Fitting a minibinder to a Vibrio phosphatase-like domain

A surface that mixes charged and nonpolar groups poses two chemical problems: a binder must cover exposed hydrocarbon, and it must compensate any polar group that it takes out of water. The site considered here combines arginines and glutamates with alanine, valine, isoleucine and methionine. It belongs to a Vibrio protein annotated as a beta-lactamase hydrolase-like protein phosphatase-like domain-containing protein.

Target sequence: MNITKIAENYSVSPQIAVQDIATIKEMGFDGIVCNRPNGEEQGQPLFDELMLEAANQGIDIVAIPMNGPEVTMPMVEQFNQFMQQHQRVLAFCRTGNRSSIIWKAALAVN

Starting minibinder, 68 residues: DDDDYSEDELEEAAERFMRNFREYIARRRRNRNGRDGDGRDRDEREMLERILIAFREALLASLEEQED

Here is the predicted structure of the unmutated complex.
């Protein structure tokens, strides 16, 4: 698992697998943000599959899908609400870039 | 790739973000029923400029890291 730390409370990664969620919990993350829409790539886990495993592991997960680098205010509001409810969050998309972009947008408006 | 964005795409995304944020602020102003004040409009414009500059710089810095 290739995780890049952005801040004390925020890290990003490429696409995760369902089995990675147990490891993410063990690493001390208490929330996951999925910035990747379903259906971008064959073999991509569905968000609902990740959500089921997150529930099994007792870790929160939210979908804030981004089709490109554009960030809207509803996305920022949802992202900020999630960040306020958690202490260490891992976000992912295909490479982590979109997850980095939404963080920067949220930081700029706070 | 879907996550490799050009400088032009990042600039366009920053401009769209600013437009969305300006509309968001305008909606909040209408809800507060406020008609004051020239200072408020100037402060909002300055805030929007700071946000645009910071966001553009952060995005462009990320592009340089991707190429390294």
């Amino acid at each position: 698992m290739n995780i890049t730390k952005i801040a004390e409370n925020y890290s990003v990664s490429p696409q995760i697998a369902v089995q990675d969620i147990a490891t993410i919990k063990e690493m001390g993350f208490d929330g996951i943000v999925c910035n990747r829409p379903n259906g971008e790539e064959q073999g991509q886990p569905l968000f609902d599959e990740l959500m089921l495993e997150a529930a099994n592991q007792g870790i929160d997960i939210v979908a804030i899908p981004m089709n490109g680098p554009e960030v809207t205010m509803p996305m920022v509001e949802q992202f900020n609400q999630f960040m306020q409810q958690h202490q260490r969050v891992l976000a992912f998309c295909r490479t982590g870039n979109r997850s980095s972009i939404i963080w920067k947008a949220a930081l700029a408006v706070n | 790739d879907d996550d490799d964005y050009s400088e032009d795409e990042l600039e366009e995304a920053a401009e769209r973000f600013m437009r969305n944020f300006r509309e968001y602020i305008a909606r909040r102003r209408r809800n507060r029923n406020g008609r004051d004040g020239d200072g408020r409009d100037r402060d909002e414009r300055e805030m929007l400029e700071r946000i645009l500059i910071a966001f553009r710089e952060a995005l462009l810095a990320s592009l340089e890291e991707q190429e390294d």

The binder meets the target with an N-terminal loop and two helices. Each trial modifies the parent, meaning the best design so far, and substitutions are carried forward only if they improve on it. All structures and effects on binding are computed rather than measured.

Trial 1 makes Y5A+F55M. The binder's loop residue Y5 rests against target G68, P69, R98 and I101, while F55, in the second helix, covers target I101, K104 and A105. For binding to the target, the pair is predicted to be harmful. The variant cannot be placed reliably. Lost aromatic surface is a plausible cause, though neither substitution is isolated.

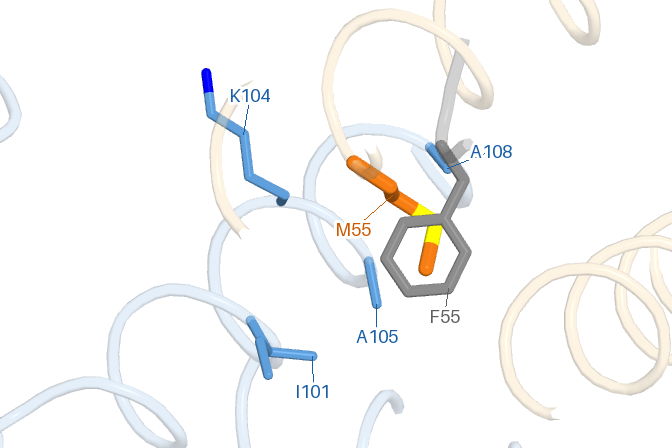
F55M beside target I101, K104, A105 and A108, with the old side chain gray, the new one orange and target residues blue. Only one of the repeated predictions is pictured each time, with dashes for its possible hydrogen bonds; a bond that most other predictions lack is treated as absent in the text.

Trial 2 makes D3V+F21I. In the binder's loop, D3 hydrogen bonds to target R94, T95 and N97 and forms a salt bridge with R98. F21, in the first helix, touches target M73 and V109. The predicted change in binding is a decrease. No dependable arrangement emerges, perhaps because valine cannot reproduce the carboxylate's bonds, although F21I may contribute.

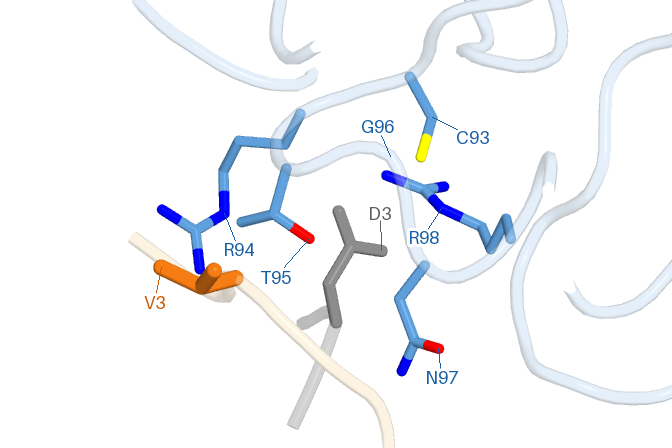
D3V, laid onto the parent's pose, beside target C93 through R98.

Trial 3 makes R16N+F17V in the first helix, where R16 lies against target E70 and F17 against V71, A105 and V109. Compared with the parent, the pair produces looser predicted binding. Its contacts are uncertain, but the shorter side chains may fail to reach their partners.

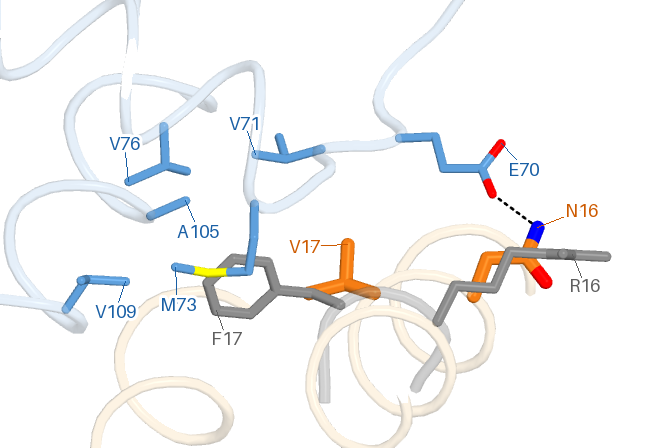
R16N+F17V near target E70, V71, A105 and V109.

Trial 4 makes Y5M+Q66K, replacing the tyrosine that spans target P69 and I101 and a second-helix glutamine that grazes target N97. Carrying both, the binder is predicted to interact more weakly than the parent. Its position is unresolved. Flexible methionine may be a poor substitute for a flat ring, though the lysine's share is unknown.

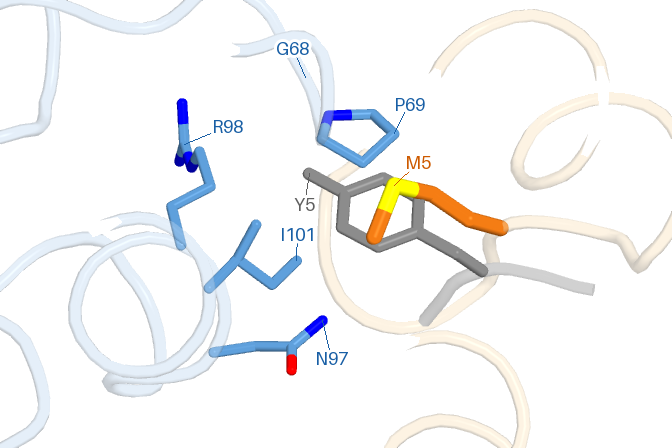
Y5M near target G68, P69, R98 and I101.

Trial 5 makes D1E+D3F in the loop, where D1 forms a salt bridge with target R94 and D3 with R98. Here the substitutions lower predicted binding. The modelled complex is unreliable. Glutamate preserves the charge, so suspicion falls on phenylalanine, without proof.

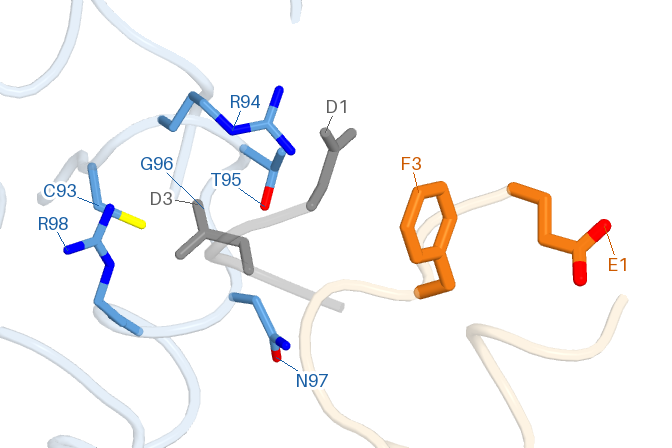
D1E+D3F, laid onto the parent's pose, beside target C93 through R98.

Trial 6 makes D3Y alone, replacing the aspartate bonded to target R94, T95, N97 and R98. For binding, the substitution is predicted to be detrimental. Although no trustworthy geometry results, this isolates position 3 and suggests that a bulky neutral ring cannot stand in for a compact anion.

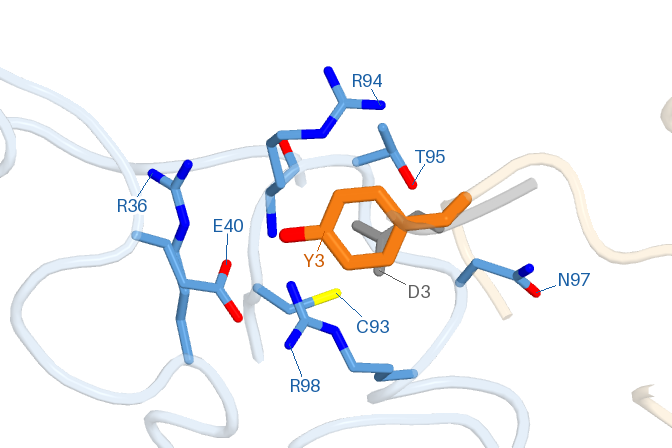
D3Y, laid onto the parent's pose, near target R94, T95, N97 and R98.

Trial 7 makes I51W in the second helix, where isoleucine touches target A108 and V109. The computed effect is a decrease in binding. The new contacts cannot be assigned, but the indole may be too large for the space between the binder and target helices.

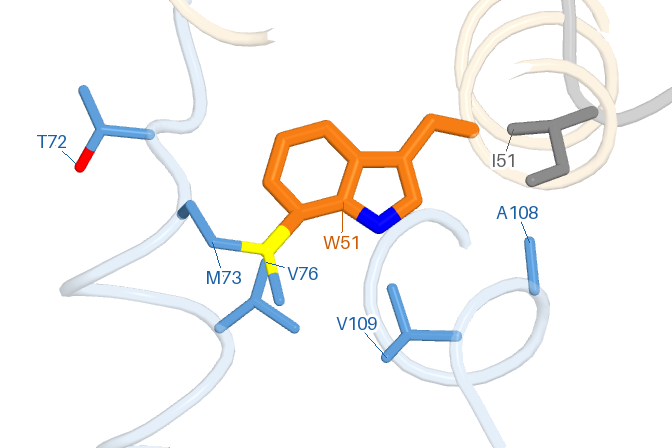
I51W near target M73, V76, A108 and V109.

Trial 8 makes N20S in the first helix, where asparagine only brushes target E70 through M73. Relative to the parent, it produces far tighter predicted binding. Serine sits against target T72 and hydrogen bonds to the backbone of M73. Elsewhere, binder F17 reaches target V76, and binder R27 gains a salt bridge with target E77. The smaller side chain probably lets the helix settle closer while supplying a well-placed hydroxyl. N20S is carried forward.

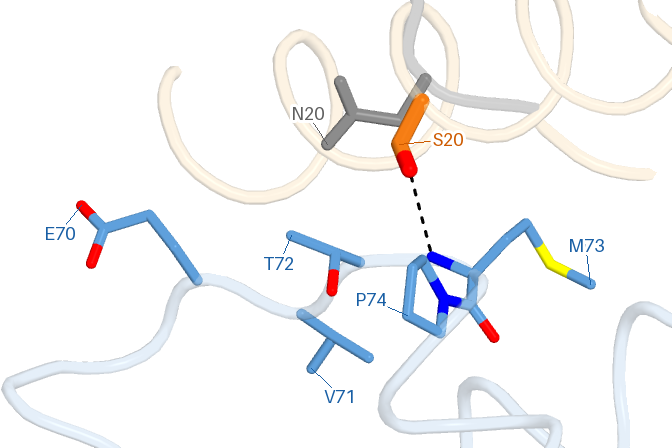
N20S beside target E70 through P74.

Trial 9 makes E11D+R56S, one in each binder helix, at positions without persistent target contact. With these substitutions, the modelled interaction is weaker than the new parent's. Neither replacement makes lasting contact either, so the contacts do not explain the result.

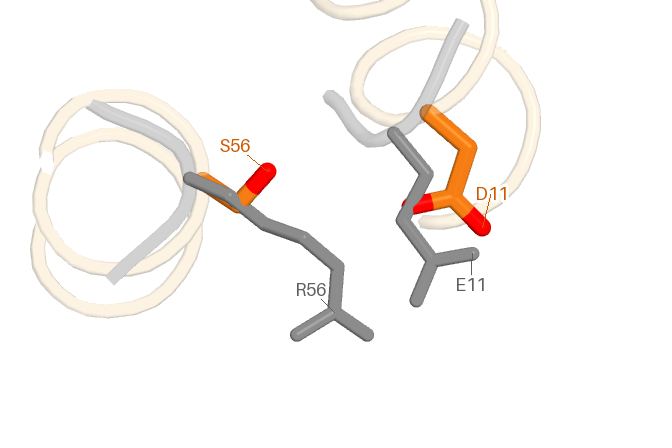
E11D+R56S, with no target residue close enough to draw.

Trial 10 makes Y24E+S62W. Y24, in the first helix, lies against target M73 and E77, and S62, in the second, hydrogen bonds to target K104. Here the pair sharply lowers predicted binding, leaving no credible placement. Repulsion between the new glutamate and target E77, crowding by tryptophan, or both could be responsible.

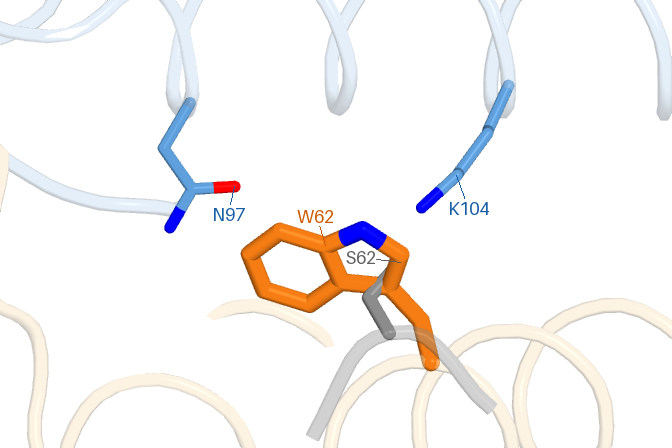
S62W, laid onto the parent's pose, near target N97 and K104.

Trial 11 makes A13Y+A58L. The first-helix alanine touches target P69 and E70, and the second-helix alanine touches target K104. For binding, the pair is predicted to be very harmful. The geometry is uncertain, but either larger side chain could hold its helix away from the surface.

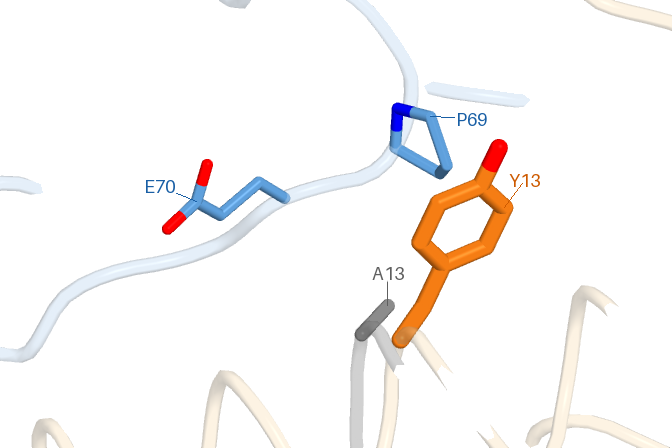
A13Y beside target P69 and E70.

Trial 12 makes D3T, where aspartate still bonds to target R94, T95, N97 and R98. The expected change in binding is a decrease. Threonine only skims the first three, and binder Y5 loses contact with target R98. Binder D2 takes up hydrogen bonds to target T95 and N97, apparently without compensating fully. A small polar group thus seems insufficient without the charge.

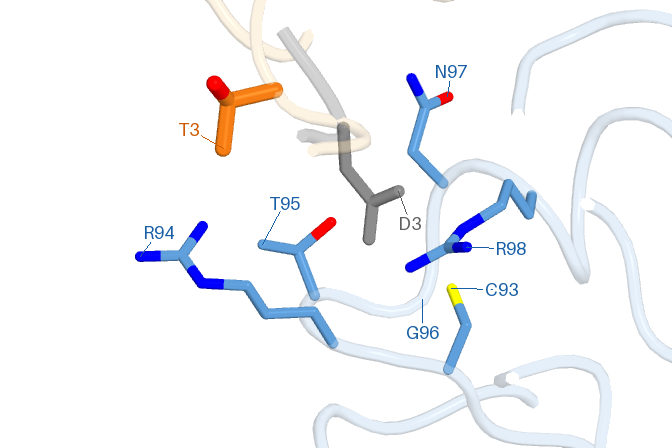
D3T beside target C93 through R98.

Trial 13 makes R16N+F17M. Binder R16 touches target E70, and F17 now contacts target V71, M73, V76, A105 and V109. Compared with the parent, the pair produces much looser predicted binding. With no reliable structure, loss of the arginine cannot be separated from a possibly poorer fit by methionine.

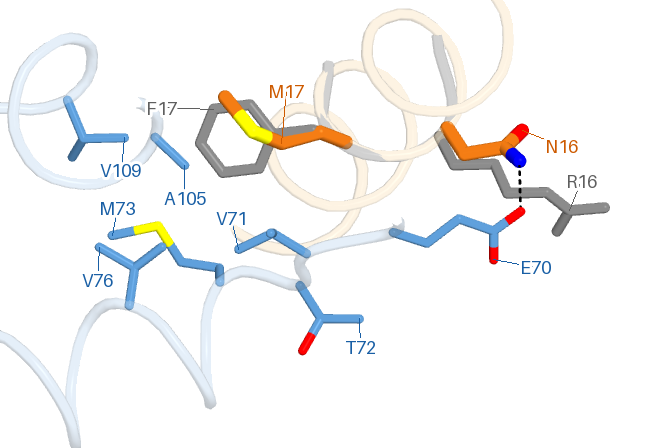
R16N+F17M near target E70, V71, V76, A105 and V109.

Trial 14 makes I51F+F55V in the second helix, where I51 meets target A108 and F55 meets K104 and A105. Carrying these, the binder is expected to interact far more weakly than the parent. Its placement is doubtful. Moving the ring one helical turn may crowd one spot and leave another uncovered.

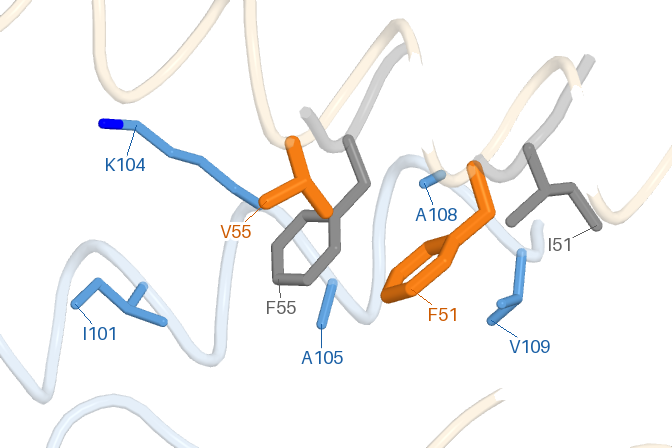
I51F+F55V, laid onto the parent's pose, near target I101, K104, A105, A108 and V109.

Trial 15 makes Y5L alone, where tyrosine contacts target G68, P69, R98 and I101. Here the substitution greatly lowers predicted binding, and the complex is poorly defined. Hydrophobicity alone appears inadequate, perhaps because proline and arginine both stack well against an aromatic face.

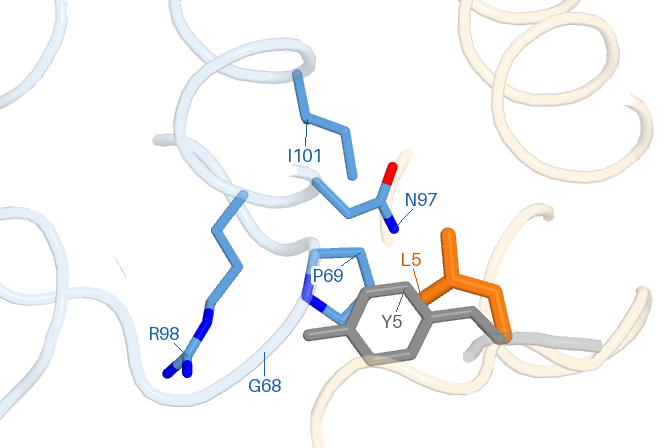
Y5L near target G68, P69, R98 and I101.

Trial 16 makes F17L+F21Y. Both first-helix phenylalanines touch target M73 and V109, and F17 also reaches V71, V76 and A105. For binding, the pair is predicted to be beneficial. L17 contacts target V71, T72, A105 and V109, while Y21 retains its predecessor's partners. Position 17 evidently needs no ring, and leucine may fit this patch more easily, but neither substitution can take sole credit. Both join N20S in the parent.

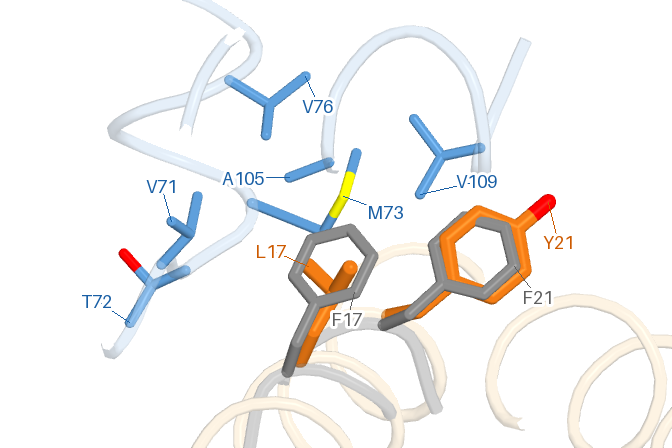
F17L+F21Y near target V71, T72, M73, A105 and V109.

Trial 17 makes I51M, where isoleucine now only grazes target A108 and V109. The computed change in binding is a decrease. Methionine engages both residues more fully, but binder S62 loses its hydrogen bond to target K104. The longer side chain may displace the helix, so more local contact need not help.

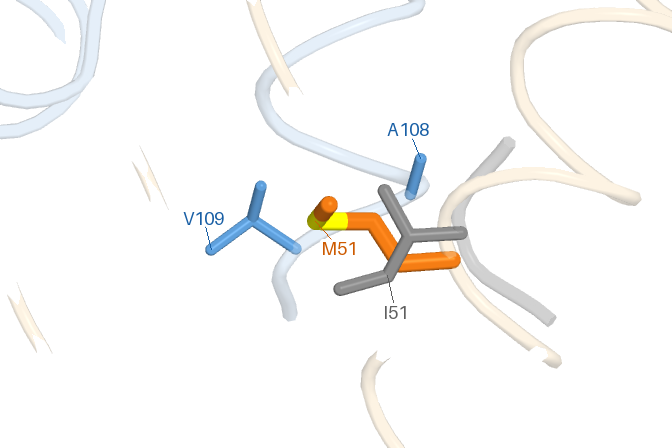
I51M beside target A108 and V109.

Trial 18 makes A54R+S62A in the second helix, where A54 lightly touches target A108 and S62 hydrogen bonds to target K104. Against the parent, the pair produces tighter predicted binding. R54 lies against target A108, while A62 loses the hydrogen bond and only brushes K104. Arginine's hydrocarbon stem may add useful cover, and alanine may stabilize the helix, but their effects are not separated. Both are carried forward.

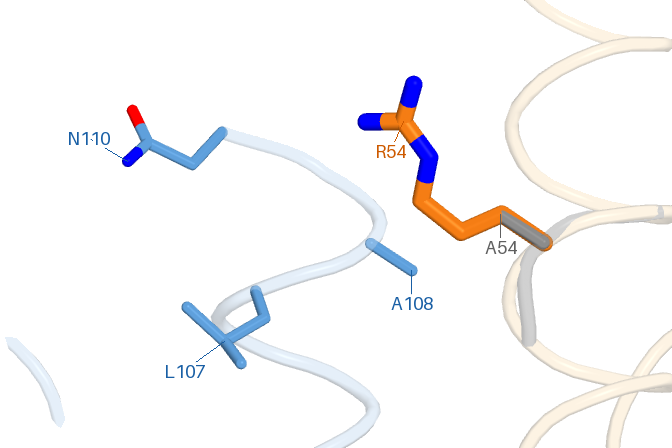
A54R near target L107, A108 and N110.

Trial 19 makes Y5E+L17Y. Binder Y5 contacts target G68, P69, R98 and I101, and L17 contacts target V71, T72, A105 and V109. Carrying the pair, the binder forms a much weaker predicted interaction than the parent. No clear binding mode remains. Glutamate may suit the proline and isoleucine poorly, and the new tyrosine may bury an unpaired hydroxyl.

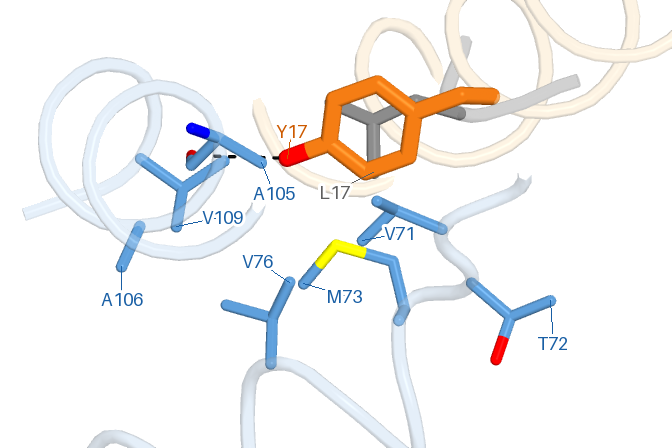
L17Y near target V71, T72, A105 and V109.

The best design overall comes from trial 18 and carries F17L+N20S+F21Y+A54R+S62A. Its interface is confidently modelled, and its predicted binding is far better than that of the starting design.

Final sequence: DDDDYSEDELEEAAERLMRSYREYIARRRRNRNGRDGDGRDRDEREMLERILIRFREALLAALEEQED

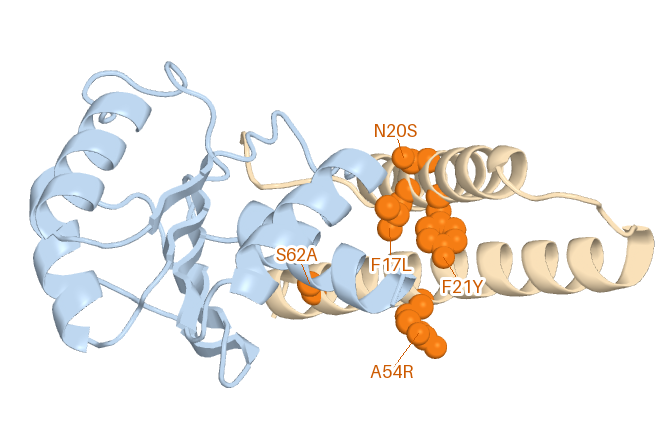
The final complex, with the target pale blue, the binder pale orange and side chains that differ from the start as orange spheres.

In the binder's loop, the predictions favor aspartate at position 3, bonding to target T95 and R98, and tyrosine at 5, spanning target P69 and I101. In the first helix, the clearest gain comes from a small hydrogen-bonding serine at 20, beside the backbone of target M73. Leucine at 17 and tyrosine at 21 are favored together over the nonpolar patch around target V109. In the second helix, the preferred combination keeps isoleucine at 51 and phenylalanine at 55 and pairs arginine at 54 with alanine at 62.

The predictions argue against neutral replacements at binder position 3, nonaromatic ones at 5 and longer or bulkier ones at 51. On the weaker evidence of paired substitutions, they also discourage bulk at 13, 58 and 62, asparagine at 16, and an acid at 24 facing target E77.